Interviewer: What surface of the target does this binder cover?

Designer: Mostly a helical stretch near the C-terminus of a Nudix hydrolase domain-containing protein from an unclassified Marseilleviridae virus. It mixes hydrophobic and charged side chains, and the binder, a 69-residue miniprotein, lays three helices against it. All the structures and binding effects we discuss are computed, not measured.

Interviewer: The target sequence is: MQAMFVYGQELDTRTDIIRAGVIPFTVQDRKLYFLLGIDRRTRELTDFGGGVKVTDKGPIGGAYRELYEETCKIFGSTVTKEQLKHSLALTNQNTAIFFLRIESAWLDSAEEVFRACQEELREIKKYNELIGVKWVVDRDFELVAFNRRSQCMWKRIQNMLCMNTTWNELRLRLILGPELTNAVKNSWYCLSQSLNDAQKIVSQSCS

The starting binder is: MDSLSQLKRILRIVIRKMREYASKESSSSSSDGSNAKDIRALANKIEDVLDDMSEDDAQVLIRMLKRYL

In silico complex, binder last:
């Protein structure tokens, strides 16, 4: 089983993706914070995700719908499918996880807004998949997502992360954002030459 | 001299060369300049995290830049 990083627009044609989910994140004071759900049945930390339906017309649609439903609409129209197209995603043969940057203002309010919105929607079954949402700061996320002995996070997500990347690679990709992807895609020869030149300069000045 | 200092020196030179390339790209791009913007933005973001970067972070970033070779 192999996972790879792509951007969401690369998944538009992947009809073989049967499960799609979203992990919202933000950056504050050079730290990453991840918003995770707490599954009602298993009590595990999880992304906001589920099975991709035919009506979703692909993994982006599925991820968007699952985020909208499982967060009890807390983001409303401030999150769009277009944002997911430009978001970093981790994918394997049948599953995609999108990492969606949201505004850091949510650090103070997301858990409480979720509780209030879920209470208003308590009569509708699809809004009761989770018992809560939780901010997980980068150090704790590393411990639950990148430590295979941890049982705090849903094993499928943990396996996709642990087996195919490192915390440092994920962190740098999220911090550096789409500028890294755009520069690599459009100007990789320049980046390659700049790096080669820099390595030569440093090695020549080292004694 | 430790390897982190050498890696950071490499990355500082890369940042400078990226900015030099962005200036040339703006001149040679027809009317868009979007490549120059993206390269300049990336250089700025790398510079912002460079001082606090661990040796592992620096090695990972260098590998990511090489991955498309």
């Amino acid at each position: 089983m192999q996972a790879m990083f792509v951007y969401g627009q690369e998944l538009d044609t992947r009809t073989d993706i049967i499960r799609a989910g979203v992990i919202p994140f933000t950056v504050q004071d050079r730290k990453l914070y991840f918003l995770l759900g707490i599954d009602r049945r298993t009590r595990e930390l999880t992304d906001f995700g589920g099975g991709v339906k035919v009506t979703d017309k692909g993994p982006i649609g599925g991820a968007y719908r699952e985020l909208y439903e499982e967060t009890c609409k807390i983001f409303g129209s401030t999150v769009t499918k277009e944002q997911l197209k430009h978001s970093l995603a981790l994918t394997n043969q049948n599953t995609a996880i999108f990492f969606l940057r949201i505004e850091s203002a949510w650090l103070d309010s997301a858990e409480e807004v979720f509780r209030a919105c879920q209470e208003e929607l308590r009569e509708i079954k699809k809004y009761n998949e989770l018992i809560g949402v939780k901010w997980v700061v980068d150090r704790d996320f590393e411990l639950v997502a990148f430590n295979r002995r941890s049982q705090c996070m849903w094993k499928r997500i943990q396996n996709m992360l642990c087996m195919n990347t490192t915390w440092n690679e994920l962190r740098l990709r999220l911090i550096l954002g789409p500028e890294l992807t755009n520069a690599v895609k459009n100007s990789w020869y320049c980046l390659s030459q700049s790096l080669n030149d820099a390595q030569k300069i440093v090695s020549q000045s080292c004694s | 001299m430790d390897s982190l200092s050498q890696l950071k020196r490499i990355l500082r030179i890369v940042i400078r060369k990226m900015r030099e390339y962005a200036s040339k790209e703006s001149s040679s791009s027809s009317s868009d300049g979007s490549n120059a913007k993206d390269i300049r933005a990336l250089a700025n973001k790398i510079e912002d995290v460079l001082d606090d970067m661990s040796e592992d972070d620096a090695q990972v970033l260098i590998r990511m830049l090489k991955r498309y070779l």

Each candidate is compared with its parent, the best design so far. Take V60A with M64E. In helix 3, the binder's V60 rests on target N168, E169 and L172, and its M64 on L172 and R173. Would one anticipate a drop in predicted affinity?

Designer: Yes, weaker binding is predicted, and the complex cannot be placed reliably. Alanine offers L172 less hydrophobic surface, and glutamate brings a charge beside it. Either could be responsible.

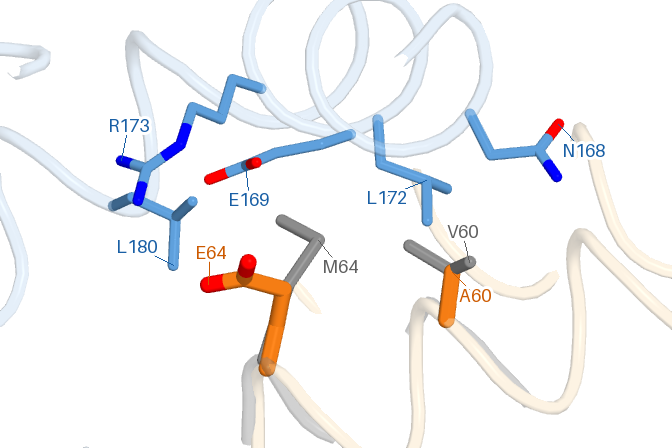
Binder mutations V60A and M64E near target N168, E169, L172, R173 and L180, with old side chains gray, new ones orange and target residues blue. These views use one predicted model apiece and draw its polar contacts as dashes; the discussion ignores those that don't recur across predictions.

Interviewer: Compare V14I plus M64F with the parent. V14, in helix 1, meets target S194 and L195, while M64 still lies against L172 and R173. Which is predicted to bind more tightly?

Designer: The parent, and the candidate's binding geometry is uncertain. A rigid ring may not fit where flexible methionine does. Both losing candidates replace M64, which casts suspicion on that position without isolating it.

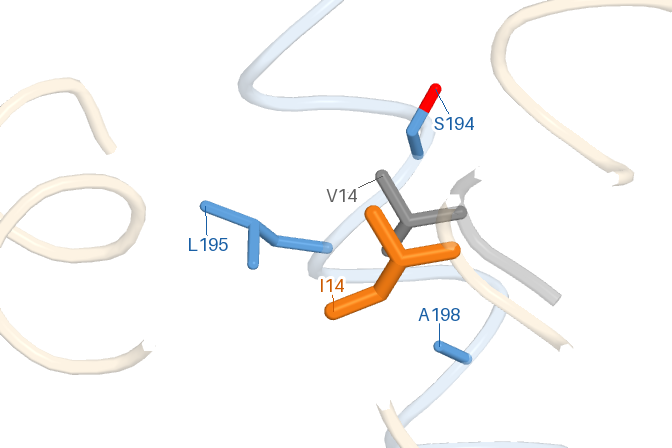
V14I beside target S194, L195 and A198.

Interviewer: Is V14A alone, shortening that side chain against S194 and L195, predicted to be better, worse or the same?

Designer: About the same, so the parent stays. Alanine only grazes target S194, L195 and A198. Elsewhere, binder K17 loses its salt bridge to target D197, while binder D38 gains a hydrogen bond to N186. Small shifts may be offsetting one another.

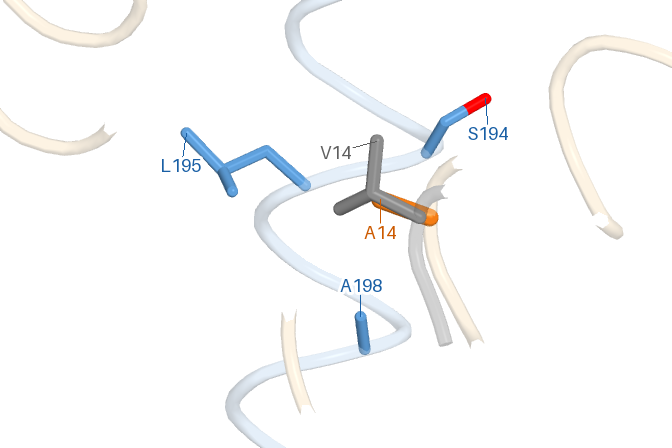
V14A beside target S194, L195 and A198.

Interviewer: D57, in helix 3, forms a salt bridge with target R171. Is D57E a predicted gain-of-affinity mutation?

Designer: Yes, computed affinity improves, and this becomes the parent. Glutamate keeps the bridge and also leans on target N168. Its extra methylene probably lets it reach the arginine while resting against the neighboring surface.

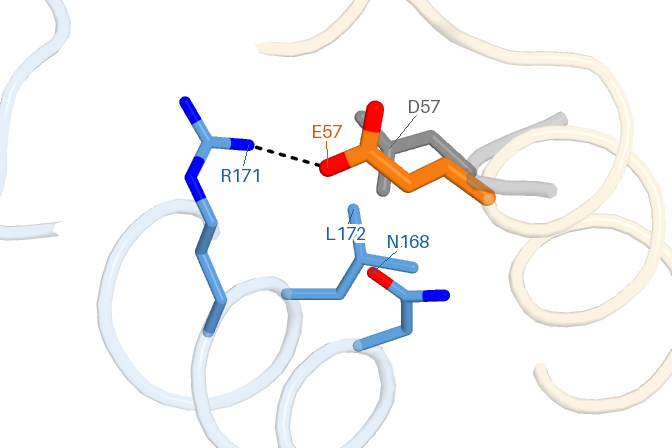
D57E with target N168, R171 and L172.

Interviewer: Also in helix 3, L65 brushes target L180, V184 and L195, and K66 lies along L195. Is L65Y with K66M expected to bind less well than the parent?

Designer: Yes, it is predicted to bind far less well, with no dependable model of the complex. Tyrosine may be too bulky and polar for that hydrophobic space, although the lysine's replacement could contribute too.

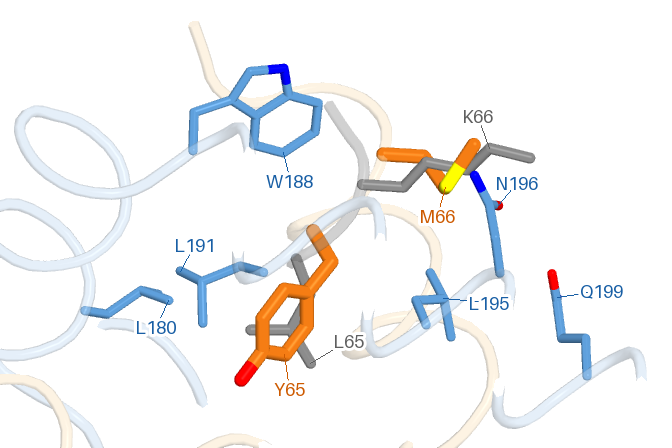
L65Y and K66M among target L180, W188, L191, L195, N196 and Q199.

Interviewer: L61, in the same helix, makes only light contact with target L172 and L176. Which is expected to bind more tightly, L61R or the parent?

Designer: The parent, by a wide margin. The candidate has no trustworthy placement on the target. Arginine likely forces a charge among leucines, or disturbs the binder's own helix packing. Light contact doesn't mean a position is free to change.

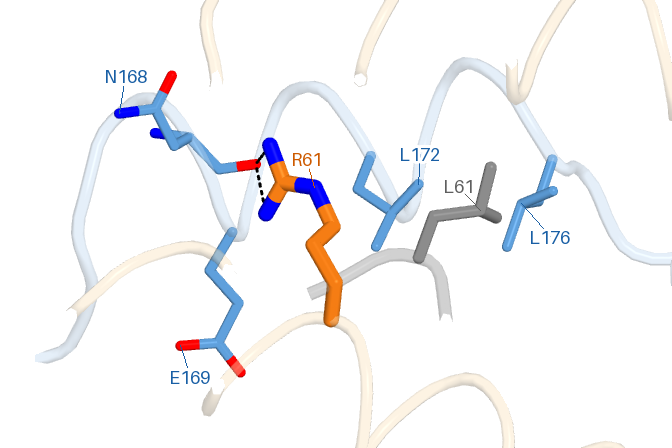
L61R near target N168, E169, L172 and L176.

Interviewer: Y21, in helix 1, sits on target C190, and V60 in this parent touches E169 and L172. Is Y21L with V60T predicted to be better, worse or the same?

Designer: Better, and both are carried forward. Leucine stays on C190, and threonine touches N168 as well as E169 and L172. Threonine keeps valine's branched shape but adds a hydroxyl, which may suit this partly polar patch. Binder N35 also gains a hydrogen bond to target S187, though E57 leaves N168. Neither mutation can take the credit alone.

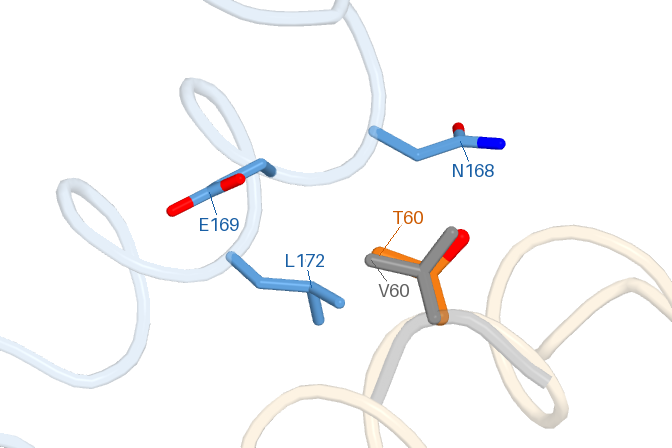
V60T against target N168, E169 and L172.

Interviewer: M18, in helix 1, contacts target L191, and D48, in helix 2, has a backbone hydrogen bond with the target's loop residue R30. Does M18L with D48E raise predicted affinity?

Designer: No, it lowers it, so both are dropped. Leucine still meets L191, but E48 hardly reaches R30, and binder I46 loses contact with target L176. Those losses are plausible causes, though a poorer leucine fit isn't excluded.

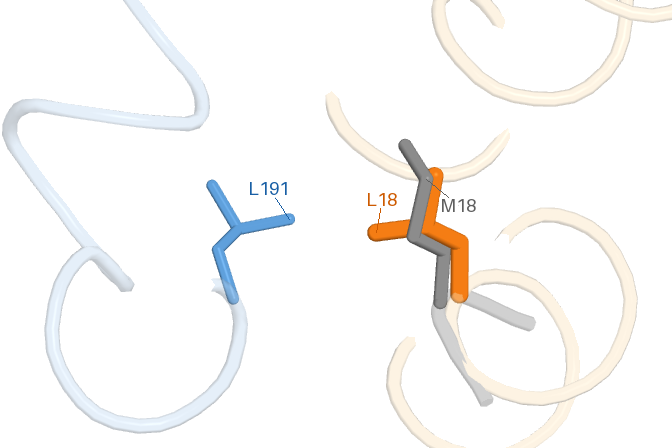
M18L next to target L191.

Interviewer: D56, in helix 3, only skims target N168. Is weaker binding expected from D56E?

Designer: No, comparable binding is predicted, and the parent is kept. Glutamate skims N168 just as lightly. Unlike position 57, this one has no salt bridge to the target, so extra reach seems to offer little.

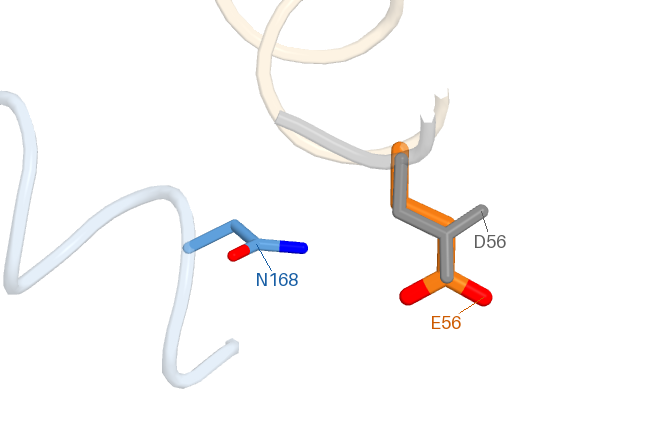
D56E next to target N168.

Interviewer: In helix 2, N35 hydrogen-bonds to target S187, and D52 forms a salt bridge with R30. Between N35T plus D52E and the parent, which is modelled as tighter?

Designer: The parent. Threonine merely brushes N186 and S187, and glutamate keeps only a faint contact with R30. Both polar links disappear, and either loss could matter. Keeping a charge doesn't guarantee keeping the geometry of a salt bridge.

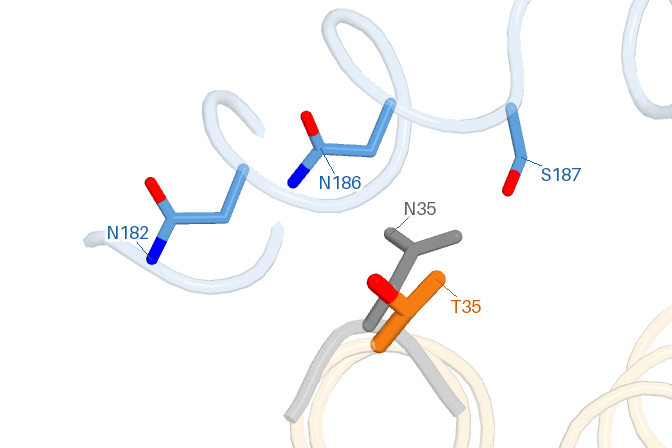
N35T near target N182, N186 and S187.

Interviewer: The binder's L21 rests on target C190. Is L21H expected to be better, worse or the same?

Designer: Worse. Histidine still contacts C190, but binder N35 loses its hydrogen bond to S187, and I10 loses contact with A198. That bond is also absent with tyrosine at 21, so a ring here may seat the binder differently than leucine does.

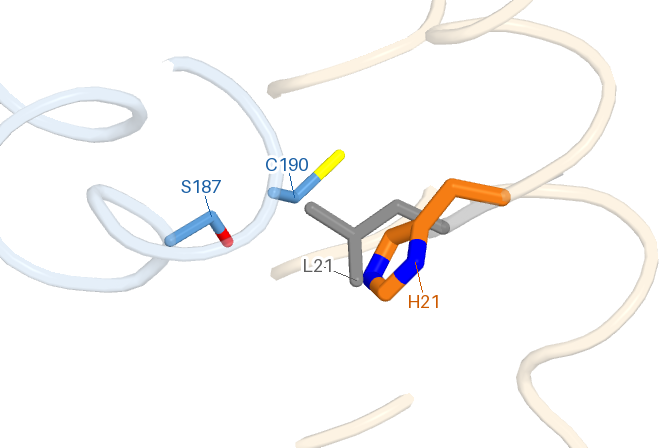
L21H beside target S187 and C190.

Interviewer: K17, in helix 1, lies against target S194, and L61 lightly touches L172 and L176. Is K17A with L61I a predicted gain in affinity?

Designer: No, predicted affinity falls. Isoleucine sits more firmly on L172, but alanine scarcely reaches S194, and binder I46 again loses L176. The shortened side chain at 17 or the altered branching at 61 could explain it.

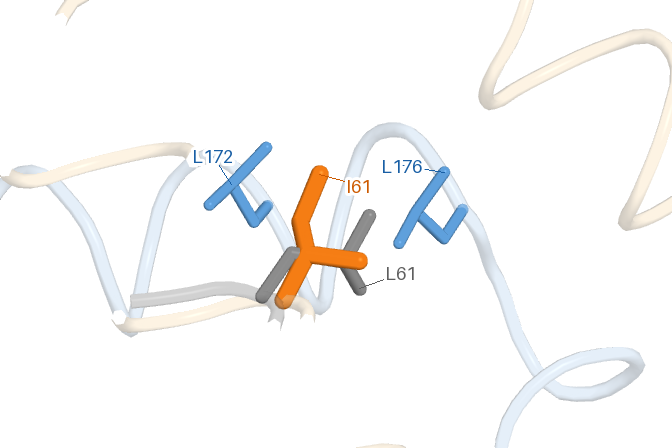
L61I near target L172 and L176.

Interviewer: R9, in helix 1, hydrogen-bonds to target S205. Is R9Q predicted to bind less well than the parent?

Designer: No, similar binding is expected, and arginine stays. Glutamine gives up the hydrogen bond and settles against target V202. Near the edge of the interface, one modest contact apparently substitutes for another.

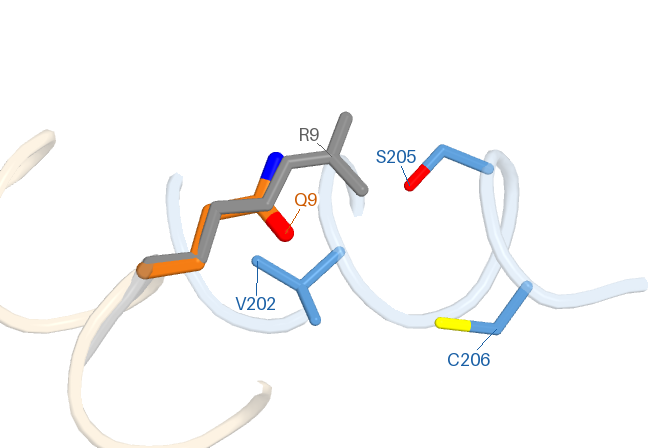
R9Q with target V202, S205 and C206.

Interviewer: Y68, in the binder's tail, contacts target V184. Which is predicted to bind more tightly, Y68R or the parent?

Designer: Y68R, which becomes the parent. Arginine lies against target W188, and binder L69 gains contacts with L180 and V184. Arginine's flat, charged end generally pairs well with a tryptophan ring, and the change may also free the hydrophobic patch for L69.

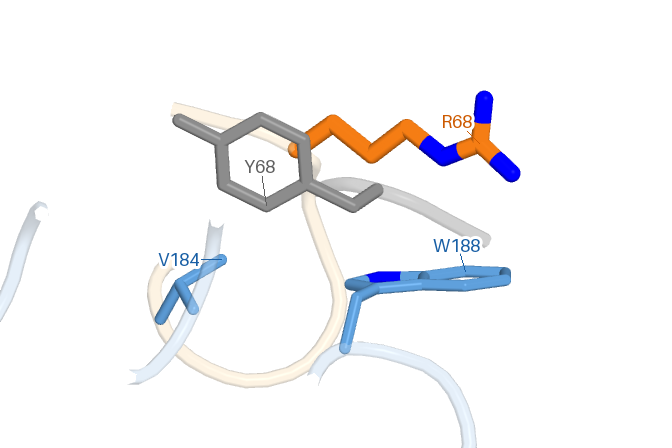
Y68R with target V184 and W188.

Interviewer: A41, in helix 2, touches target E179. Is A41K predicted to be better, worse or the same?

Designer: The same, so it isn't adopted. Lysine rests against E179 without forming a salt bridge. Binder K45 already pairs with that glutamate, which may leave little for another positive charge to add.

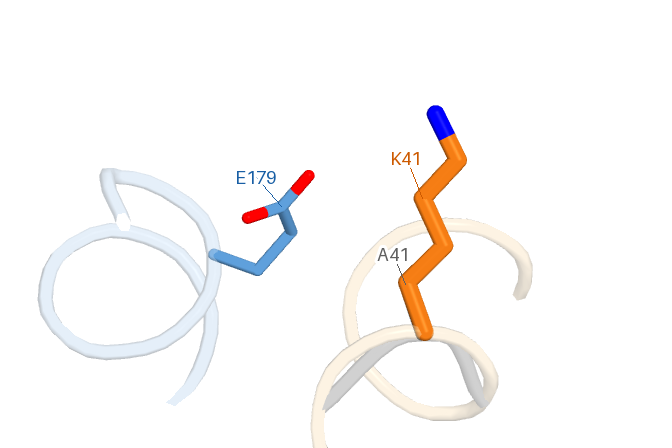
A41K next to target E179.

Interviewer: I39, in helix 2, grazes target A183 and S187. K66 lies along L195, hydrogen-bonds to Q199 and has a backbone hydrogen bond with W188. Does I39L with K66G improve computed affinity?

Designer: Yes, and both join the parent. Leucine makes fuller contact with A183. Glycine keeps the backbone bond to W188 but gives up L195 and Q199. Leucine may fit better, or glycine may help the chain turn into the tail, but their contributions can't be separated.

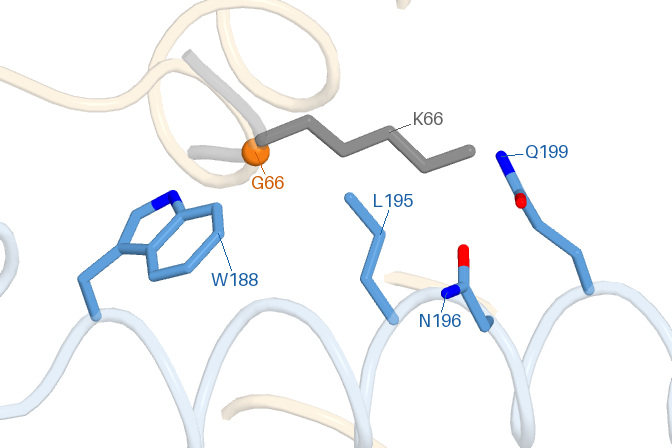
K66G near target W188, L195, N196 and Q199.

Interviewer: I46, in helix 2, presses against target L176. Would one anticipate I46T to lower predicted affinity?

Designer: Yes, much weaker binding is predicted, and the modelled arrangement becomes unreliable. Threonine is smaller and more polar, which probably suits these leucine-rich surroundings poorly. The same side chain is accepted at position 60, where the target offers polar neighbors.

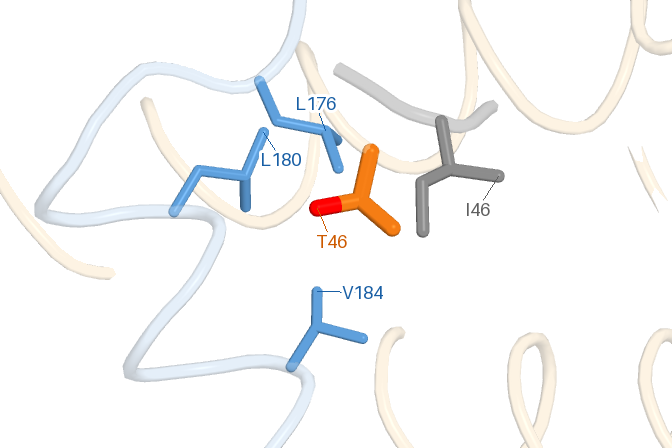
I46T near target L176, L180 and V184.

Interviewer: Which design comes out best overall?

Designer: The one carrying Y21L, I39L, D57E, V60T, K66G and Y68R. It is predicted to bind far better than the start, with a confidently modelled interface.

Its sequence is: MDSLSQLKRILRIVIRKMRELASKESSSSSSDGSNAKDLRALANKIEDVLDDMSEDEAQTLIRMLGRRL

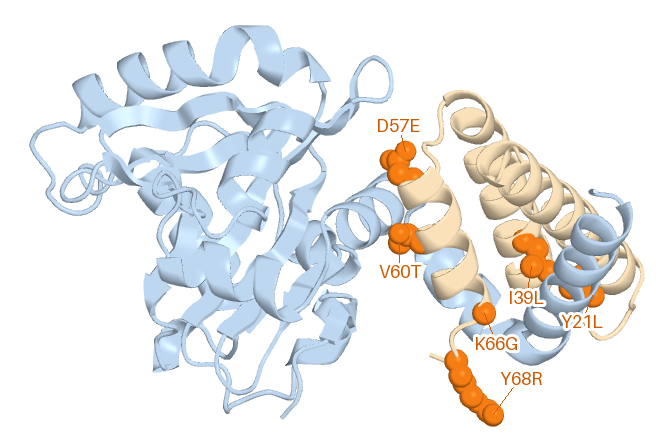
The final complex, with the target pale blue, the binder pale orange and side chains that differ from the start as orange spheres.

Interviewer: So what does this target want from a binder?

Designer: The predictions favor hydrophobic cover along its helices. Binder L42 and I46 meet target L176, M64 meets L172, and I10, I13, M18 and I62 cover the stretch from L191 to V202. Leucine is favored at 21, against C190, and at 61, near L172 and L176.

Around these, the predictions favor well-placed polar side chains: glutamate at 57 for target R171 and arginine at 68 for W188, each supported by a single mutation. The best model also retains N35 for S187, K45 for E179, and D48 and D52 for R30. L39, T60 and G66 are supported only as members of paired changes, while positions 9, 14, 41 and 56 tolerate the single substitutions tried.

Above all, the predictions argue against threonine at 46 and arginine at 61, and they disfavor histidine at 21. With less certainty, they discourage replacing M64, enlarging L65 or lengthening the aspartates that face R30.